Q: The target is a histidine kinase from Pseudonocardiaceae, with this sequence: MSTTPPSGPLPGPPADPPTPEQRHDELLQRIGGLLLDAAPEDFRRIDLLVRMTVAVQDLALTVYRPDGSTPEVLPPEELTAAFQEMRRVLHQPGRGTWFSCRCVVNAPVRIDITYNFDHDPLFSPPVPAADFARDLEVFPRDEVFLPDWLRAKLAEAATEERNA

The starting minibinder is: MLIEMTDEEFLAFFEWVEAGLIPLSEESRRNLREMKREFEELRRQGLERKPSYESGRRGSYEFTPLEALKIFIQKRNRRAVLDFVRLYRQ

A model of the two together, with the target as the first chain:
Amino acid sequence: MSTTPPSGPLPGPPADPPTPEQRHDELLQRIGGLLLDAAPEDFRRIDLLVRMTVAVQDLALTVYRPDGSTPEVLPPEELTAAFQEMRRVLHQPGRGTWFSCRCVVNAPVRIDITYNFDHDPLFSPPVPAADFARDLEVFPRDEVFLPDWLRAKLAEAATEERNA
Amino acid sequence: MLIEMTDEEFLAFFEWVEAGLIPLSEESRRNLREMKREFEELRRQGLERKPSYESGRRGSYEFTPLEALKIFIQKRNRRAVLDFVRLYRQ
Repeated sequence: MSTTPPSGPLPGPPADPPTPEQRHDELLQRIGGLLLDAAPEDFRRIDLLVRMTVAVQDLALTVYRPDGSTPEVLPPEELTAAFQEMRRVLHQPGRGTWFSCRCVVNAPVRIDITYNFDHDPLFSPPVPAADFARDLEVFPRDEVFLPDWLRAKLAEAATEERNA
Repeated sequence: MLIEMTDEEFLAFFEWVEAGLIPLSEESRRNLREMKREFEELRRQGLERKPSYESGRRGSYEFTPLEALKIFIQKRNRRAVLDFVRLYRQ
């Protein structure tokens, strides 16, 4: 949504803050717009895989044309900030936030996204276990919401810190 | 780079183009006149999207034809839109 200058002697009171649902919807609109702006006009499908912690951001963008070719398209820089905000919006206190998501845009213009909260995002190349430990300082999880792979990463990070 | 613009700002942009206040080729002016007509028709139709937030694990977003046209206008006319916004919002 574009801002316009206020017209009058004083600005009115701020509008009510958006709900998390509204924020998610606004962010999806922005993400889709950025992807549509970056892709060739004749794209058939956009496939974006995001792996993210507070320390590491990995975006893999593939765009398909109708003939199956995959033109080289760099992810717009604004996408990283949008997904960082989405991690905050979808954060559930005590339950953390997602570590990866897959965003698919099919022509004409439908965006579908699935967020991975519970499975190893499988960074390639691997990231230091400390990155996950640091991520849980920002987005904490109660013990019951630590999947086994994440518990193993935390144990690895603790061992590395002790031996450093 | 996409700029968030209101419907009123898009309409003002079209008016500025018609008035010759933004330097453009004749082909671009012709294309923008056609896009203005489409913009106005889609606004009149008033199609709205359904919010698609679900349980926090999945989402979807379906752009309306008007939302898609707004992106297309900016993509095809990026410099002219940037110049317009810079002046109009002063």

A: All structures and outcomes here are computed predictions, with no experimental check.

Q: What does the binder mutation S55P do in the first round?

A: It is strongly disfavored by the calculation, so the starting design remains the reference, the best so far on which each round builds. Binder Ser55 lies in a loop with no lasting target contact, yet the proline variant cannot be placed reliably on the target. Contacts do not explain this, though proline may restrict the loop's shape.

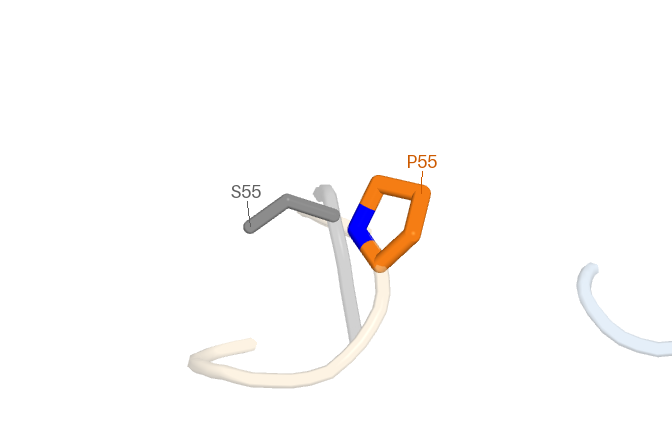
S55P, with no target residue near enough to draw; close-ups show the old side chain in gray, the new in orange and target residues in blue. These views use one predicted model apiece and draw its polar contacts as dashes; some don't hold up in repeat predictions, and the text doesn't count them.

Q: How does R49K+R76Y fare?

A: The pair underperforms in silico and is dropped. In the reference, the binder's loop residue Arg49 forms a salt bridge with target Asp25, and its Arg76, in helix 3, rests against target Glu41. The variant's position is uncertain, and neither mutation can be singled out.

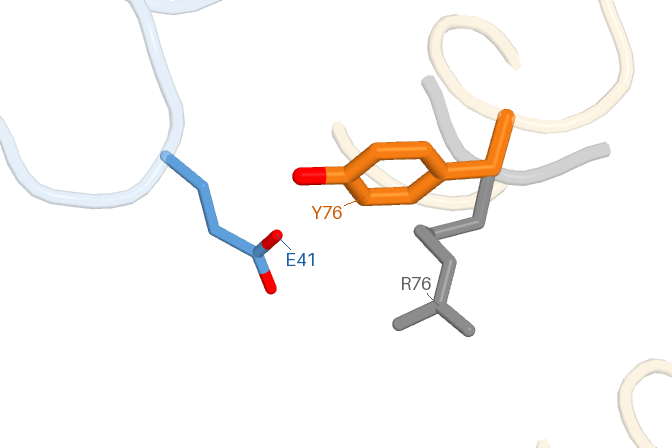
R76Y beside target Glu41.

Q: And M1H+E67S?

A: That is computed to be highly unfavorable, and the reference stands. Binder Met1 makes a backbone hydrogen bond to target Asp37, while binder Glu67, in helix 3, hydrogen-bonds to target Gln29. Serine may be too short to do likewise, but with two mutations and no dependable model of the complex, the cause stays open.

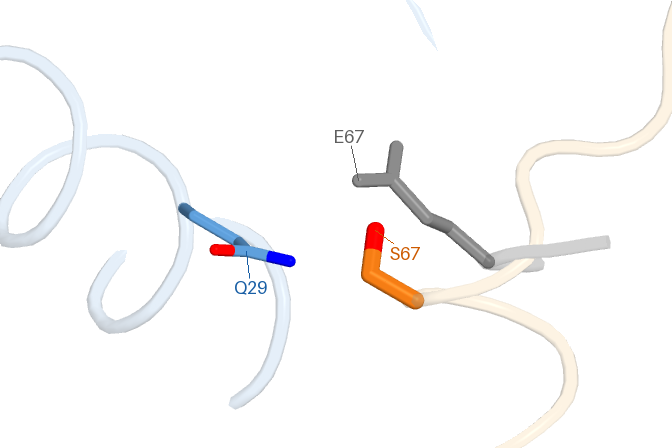
E67S near target Gln29, with the variant laid onto the reference pose.

Q: What about A68L?

A: The modelled interface improves, and this becomes the reference. Binder Ala68, in helix 3, only grazes target Val109, whereas leucine packs against it. The added hydrophobic contact plausibly outweighs the loss of a salt bridge between binder Glu62 and target Arg110.

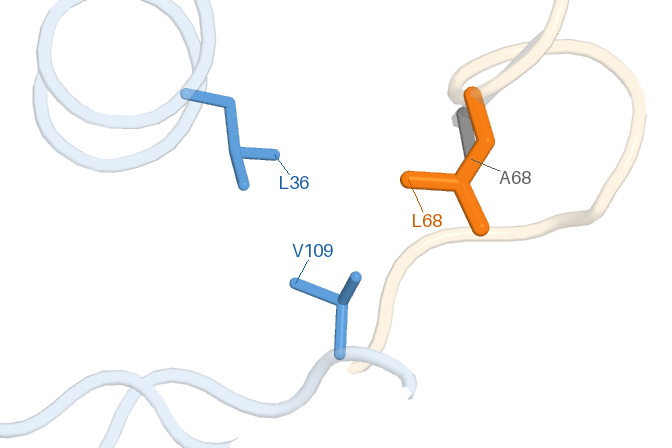
A68L with target Leu36 and Val109.

Q: What happens with R57I?

A: It underperforms badly in silico and is set aside. Binder Arg57, in strand 2, pairs its backbone with target Tyr115, lies against target Phe117 and forms a salt bridge with target Asp118. Isoleucine cannot supply that charge or reach, which may be why no reliable arrangement emerges.

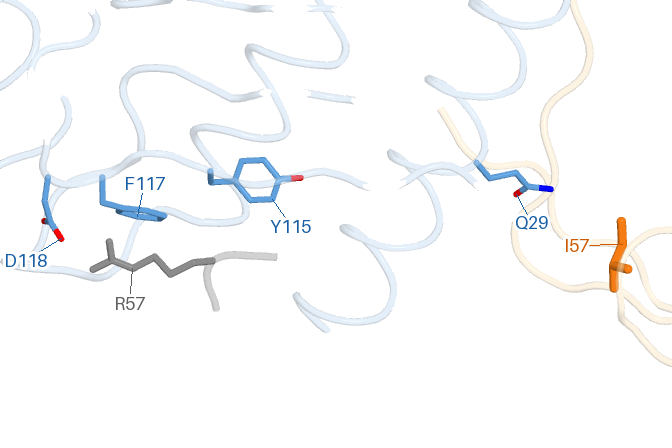
R57I overlaid on the reference pose, with target Gln29, Tyr115, Phe117 and Asp118.

Q: How does F72K compare?

A: It is favored by the calculation and carried forward. Binder Phe72, in helix 3, leans on target Glu41, while lysine holds no steady contact. Elsewhere, binder Leu2 gains a backbone hydrogen bond to target Arg30, and binder Tyr61 and Lys75 lose hydrogen bonds to target Gln29 and Asp37, respectively. The contacts give no clear explanation, but a positive charge may suit this acidic neighborhood better than an aromatic ring.

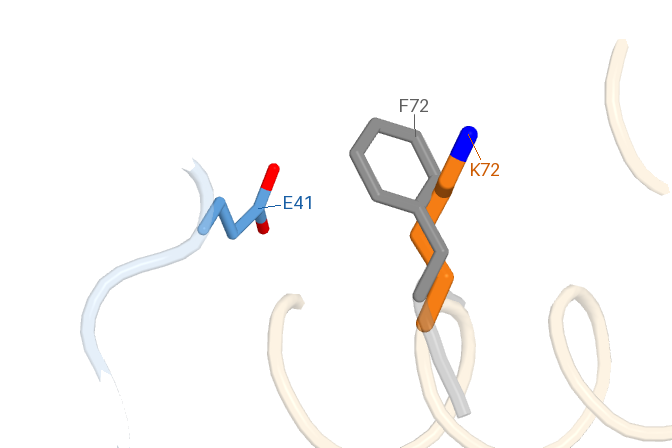
F72K beside target Glu41.

Q: What does R76H do?

A: The modelled interface holds about level, so arginine stays. Binder Arg76 now forms a salt bridge with target Glu41. Histidine replaces it with a hydrogen bond and packing against the same residue, apparently a fair exchange.

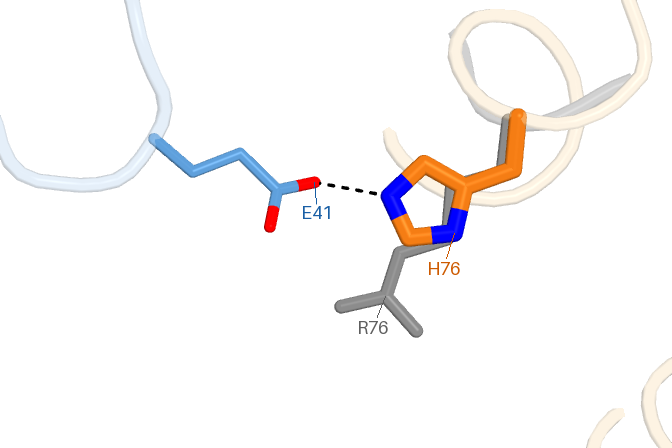
R76H next to target Glu41.

Q: And L24V+R49A?

A: The pair outperforms the reference in silico, and both mutations are kept. Neither binder loop position has a persistent target contact before or after, as Arg49 no longer holds its earlier salt bridge. Binder Tyr61 regains its hydrogen bond to target Gln29, and binder Lys75 stops packing against target Glu41. The benefit may be indirect and cannot be assigned to either mutation.

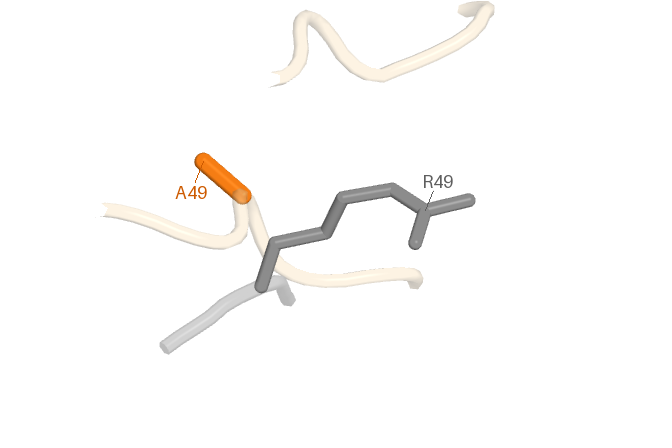
R49A, with no target residue close enough to show.

Q: What comes of Y61I?

A: The modelled interface deteriorates, and tyrosine is retained. Binder Tyr61, in strand 2, packs against target Leu28 and Gln29 and pairs its backbone with target Ile111. Isoleucine preserves this and even adds packing on Ile111, as does binder Phe63, but loses the hydrogen bond to Gln29. This partly polar patch may prefer a ring with a polar group to a branched hydrocarbon.

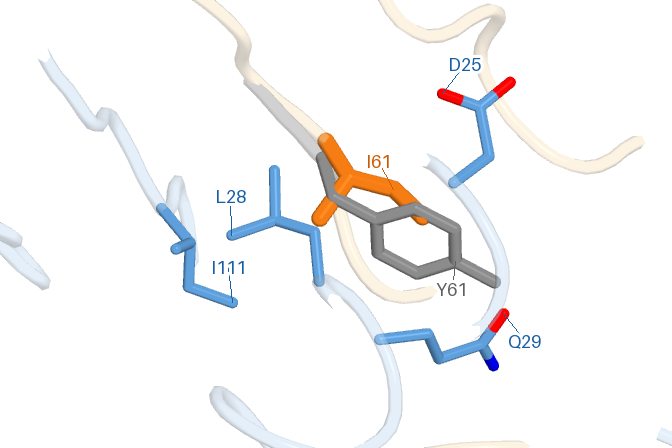
Y61I among target Asp25, Leu28, Gln29 and Ile111.

Q: How about P51K+I71V?

A: This is computed to be favorable and becomes the reference. Binder position 51, in strand 1, still touches target Asp25, and position 71, in helix 3, still touches target Leu36. Binder Tyr61 loses its hydrogen bond to target Gln29, so that bond seems dispensable. Lysine may complement the aspartate's charge, or valine may fit more easily, but the round does not separate them.

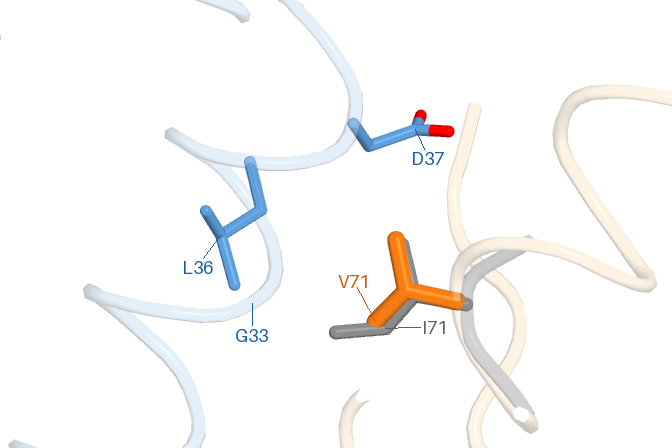
I71V with target Gly33, Leu36 and Asp37.

Q: What is the result for L2R+R78Y?

A: The modelled interface deteriorates sharply, and neither is kept. In the binder's opening loop, Leu2 contacts target Gly33 and Asp37, while arginine keeps only Gly33. Binder Arg78, in helix 4, forms a salt bridge with Asp37 that tyrosine does not replace. The backbone hydrogen bonds from binder positions 1 and 2 to Asp37 also go, as does the salt bridge from binder Glu4 to target Arg30. Losing so much around Asp37 probably accounts for the result.

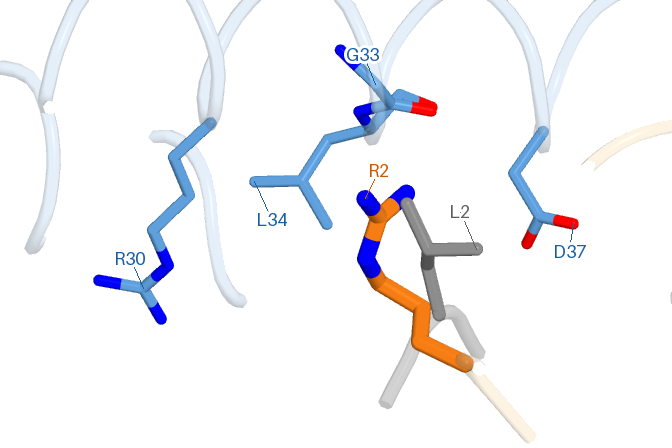
L2R near target Arg30, Gly33, Leu34 and Asp37.

Q: And Y61H+V71L?

A: It is computed to be roughly neutral, leaving the reference unchanged. Binder His61 keeps tyrosine's contacts and adds a hydrogen bond to target Asp25, while binder Leu71 reaches target Gly33 as well as Leu36. Binder Lys51 gains a salt bridge with Asp25, and target Asp37 trades a hydrogen bond with binder Met1 for one with binder Lys75. The two mutations might each be harmless or might offset one another.

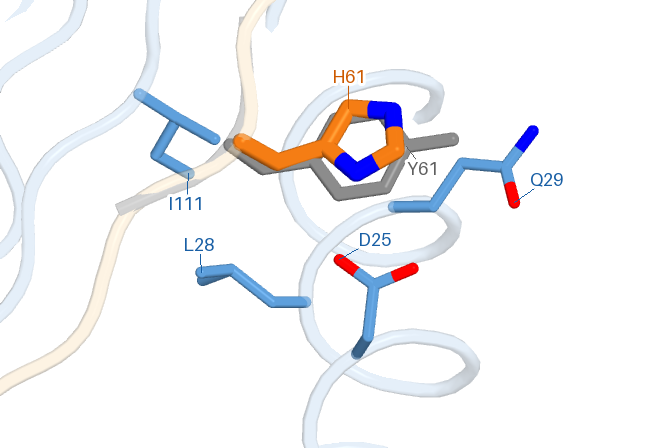
Y61H with target Asp25, Leu28, Gln29 and Ile111.

Q: What does the calculation make of E62D?

A: It is heavily disfavored, so glutamate stays. Binder Glu62, in strand 2, only brushes target Val109 and Arg110, yet aspartate leaves the binder's placement unresolved. Those contacts hardly explain it. Aspartate is generally less suited to strands and may disturb the backbone pairing on either side.

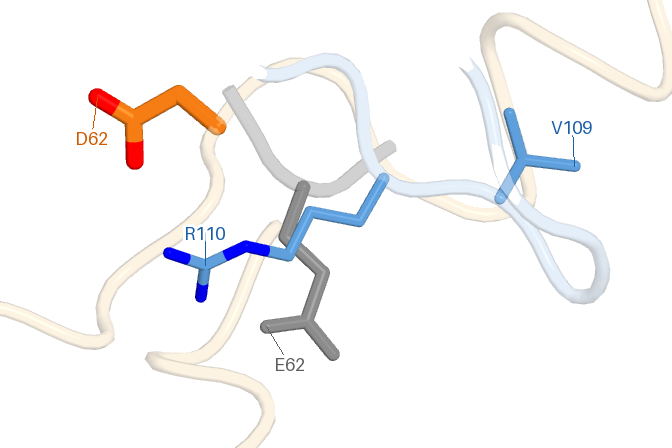
E62D superimposed on the reference pose, beside target Val109 and Arg110.

Q: How does E4P fare?

A: It performs about the same in silico and is not adopted. Binder Glu4, in the opening loop, both packs against target Arg30 and forms a salt bridge with it. Proline keeps only the packing, suggesting that this charge pair contributes little.

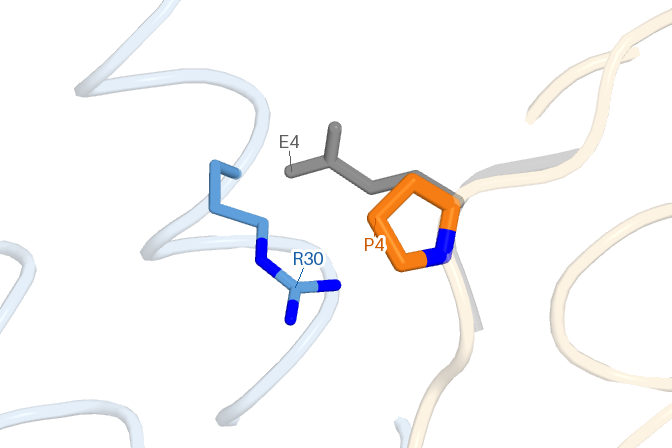
E4P beside target Arg30.

Q: What about V71M?

A: It is computed to be unfavorable, and valine remains. Methionine extends the binder's contact from target Leu36 to Gly33, and hydrogen bonds to target Gln29 and Asp37 return elsewhere. However, binder Phe63 comes off Gly33, and binder Glu4 loses its salt bridge. The longer side chain may crowd its neighbors against the target helix.

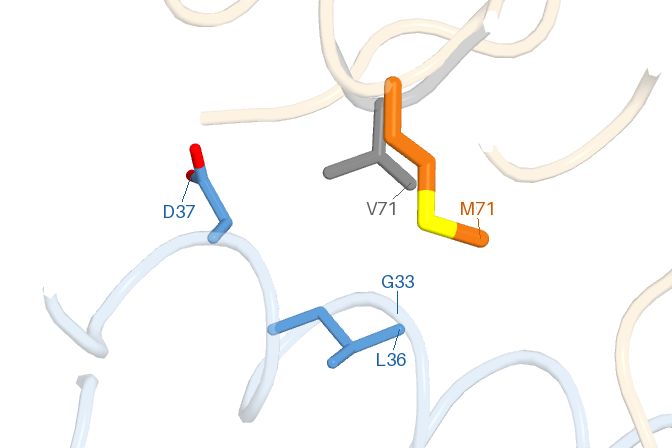
V71M facing target Gly33, Leu36 and Asp37.

Q: And V71L+R78N?

A: The pair underperforms in silico and is dropped. Binder Leu71 again touches target Gly33 and Leu36, but binder Asn78 loses arginine's salt bridge to target Asp37. That aspartate again swaps its bond with binder Met1 for one with binder Lys75. Since leucine is tolerated alongside Y61H, the missing charge is the likelier cause, although R78N is not isolated.

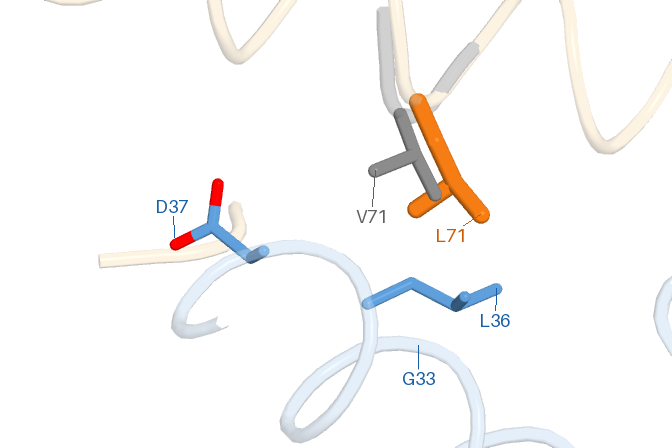
V71L near target Gly33, Leu36 and Asp37.

Q: What happens with R57I+Y61T?

A: It is strongly disfavored by the calculation, and the reference holds. Both binder strand positions keep their backbone bonds, to target Tyr115 and Ile111. Binder Thr61 packs against target Leu28 and Ile111, and hydrogen-bonds to target Gln29 in place of packing on it. The contacts do not explain so large a drop, but it agrees with the earlier results for R57I alone and for a branched residue at 61.

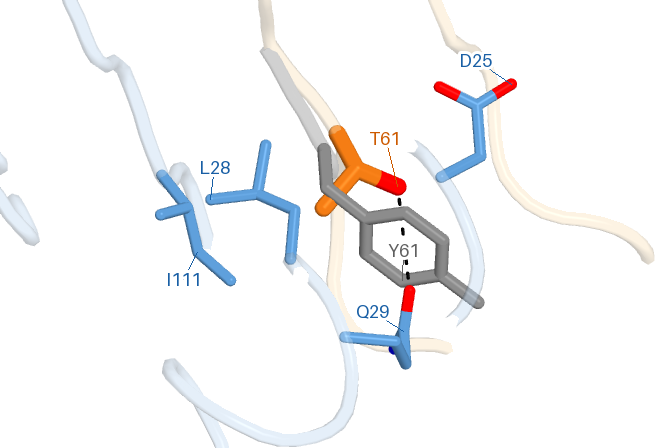
Y61T among target Asp25, Leu28, Gln29 and Ile111.

Q: How does S55N compare?

A: The modelled interface is essentially unchanged, and serine stays. Either binder residue only skims target Gln92. This fits the idea that proline's penalty in this loop comes from its constrained backbone.

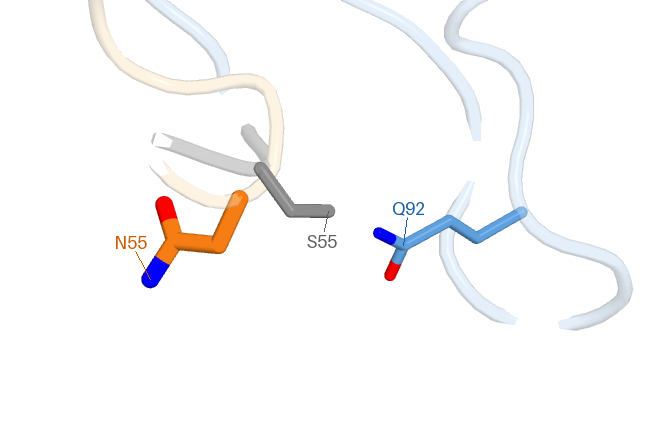
S55N near target Gln92.

Q: Which design ranks highest overall?

A: The one carrying L24V+R49A+P51K+A68L+I71V+F72K. It far outperforms the start in silico, and its interface is predicted with confidence. Its sequence is: MLIEMTDEEFLAFFEWVEAGLIPVSEESRRNLREMKREFEELRRQGLEAKKSYESGRRGSYEFTPLELLKVKIQKRNRRAVLDFVRLYRQ

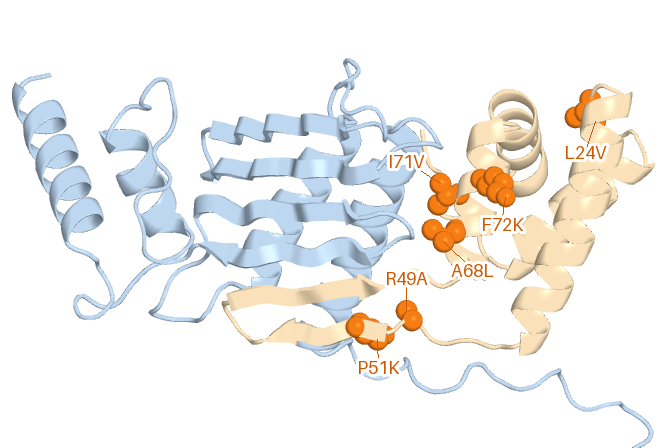
The whole final complex, with the target pale blue, the binder pale orange and side chains that differ from the start as orange spheres.

Q: What does this target want from a binder?

A: The predictions favor backbone pairing from binder positions 57, 59, 61 and 63 to target Tyr115, Ile113, Ile111 and Val109. Along that binder stretch, they prefer arginine at 57, glutamate at 62 and a polar ring at 61, either tyrosine or possibly histidine.

They also favor fitted hydrophobic packing, with binder Phe63 over target Gly32, Gly33 and Leu36, binder Leu68 on target Val109, and a compact residue such as binder Val71 on Leu36. Around the target's acidic Asp37 and Glu41, the preferred design places its positive Lys75, Arg76 and Arg78, has lysine rather than phenylalanine at 72, and bonds to Asp37 through the backbone of its first two residues.

The calculations argue against proline at binder position 55, isoleucine at 57 or 61, aspartate at 62 and methionine at 71. Combinations that remove binder Arg78 or Glu67 are also disfavored, though their individual contributions remain uncertain.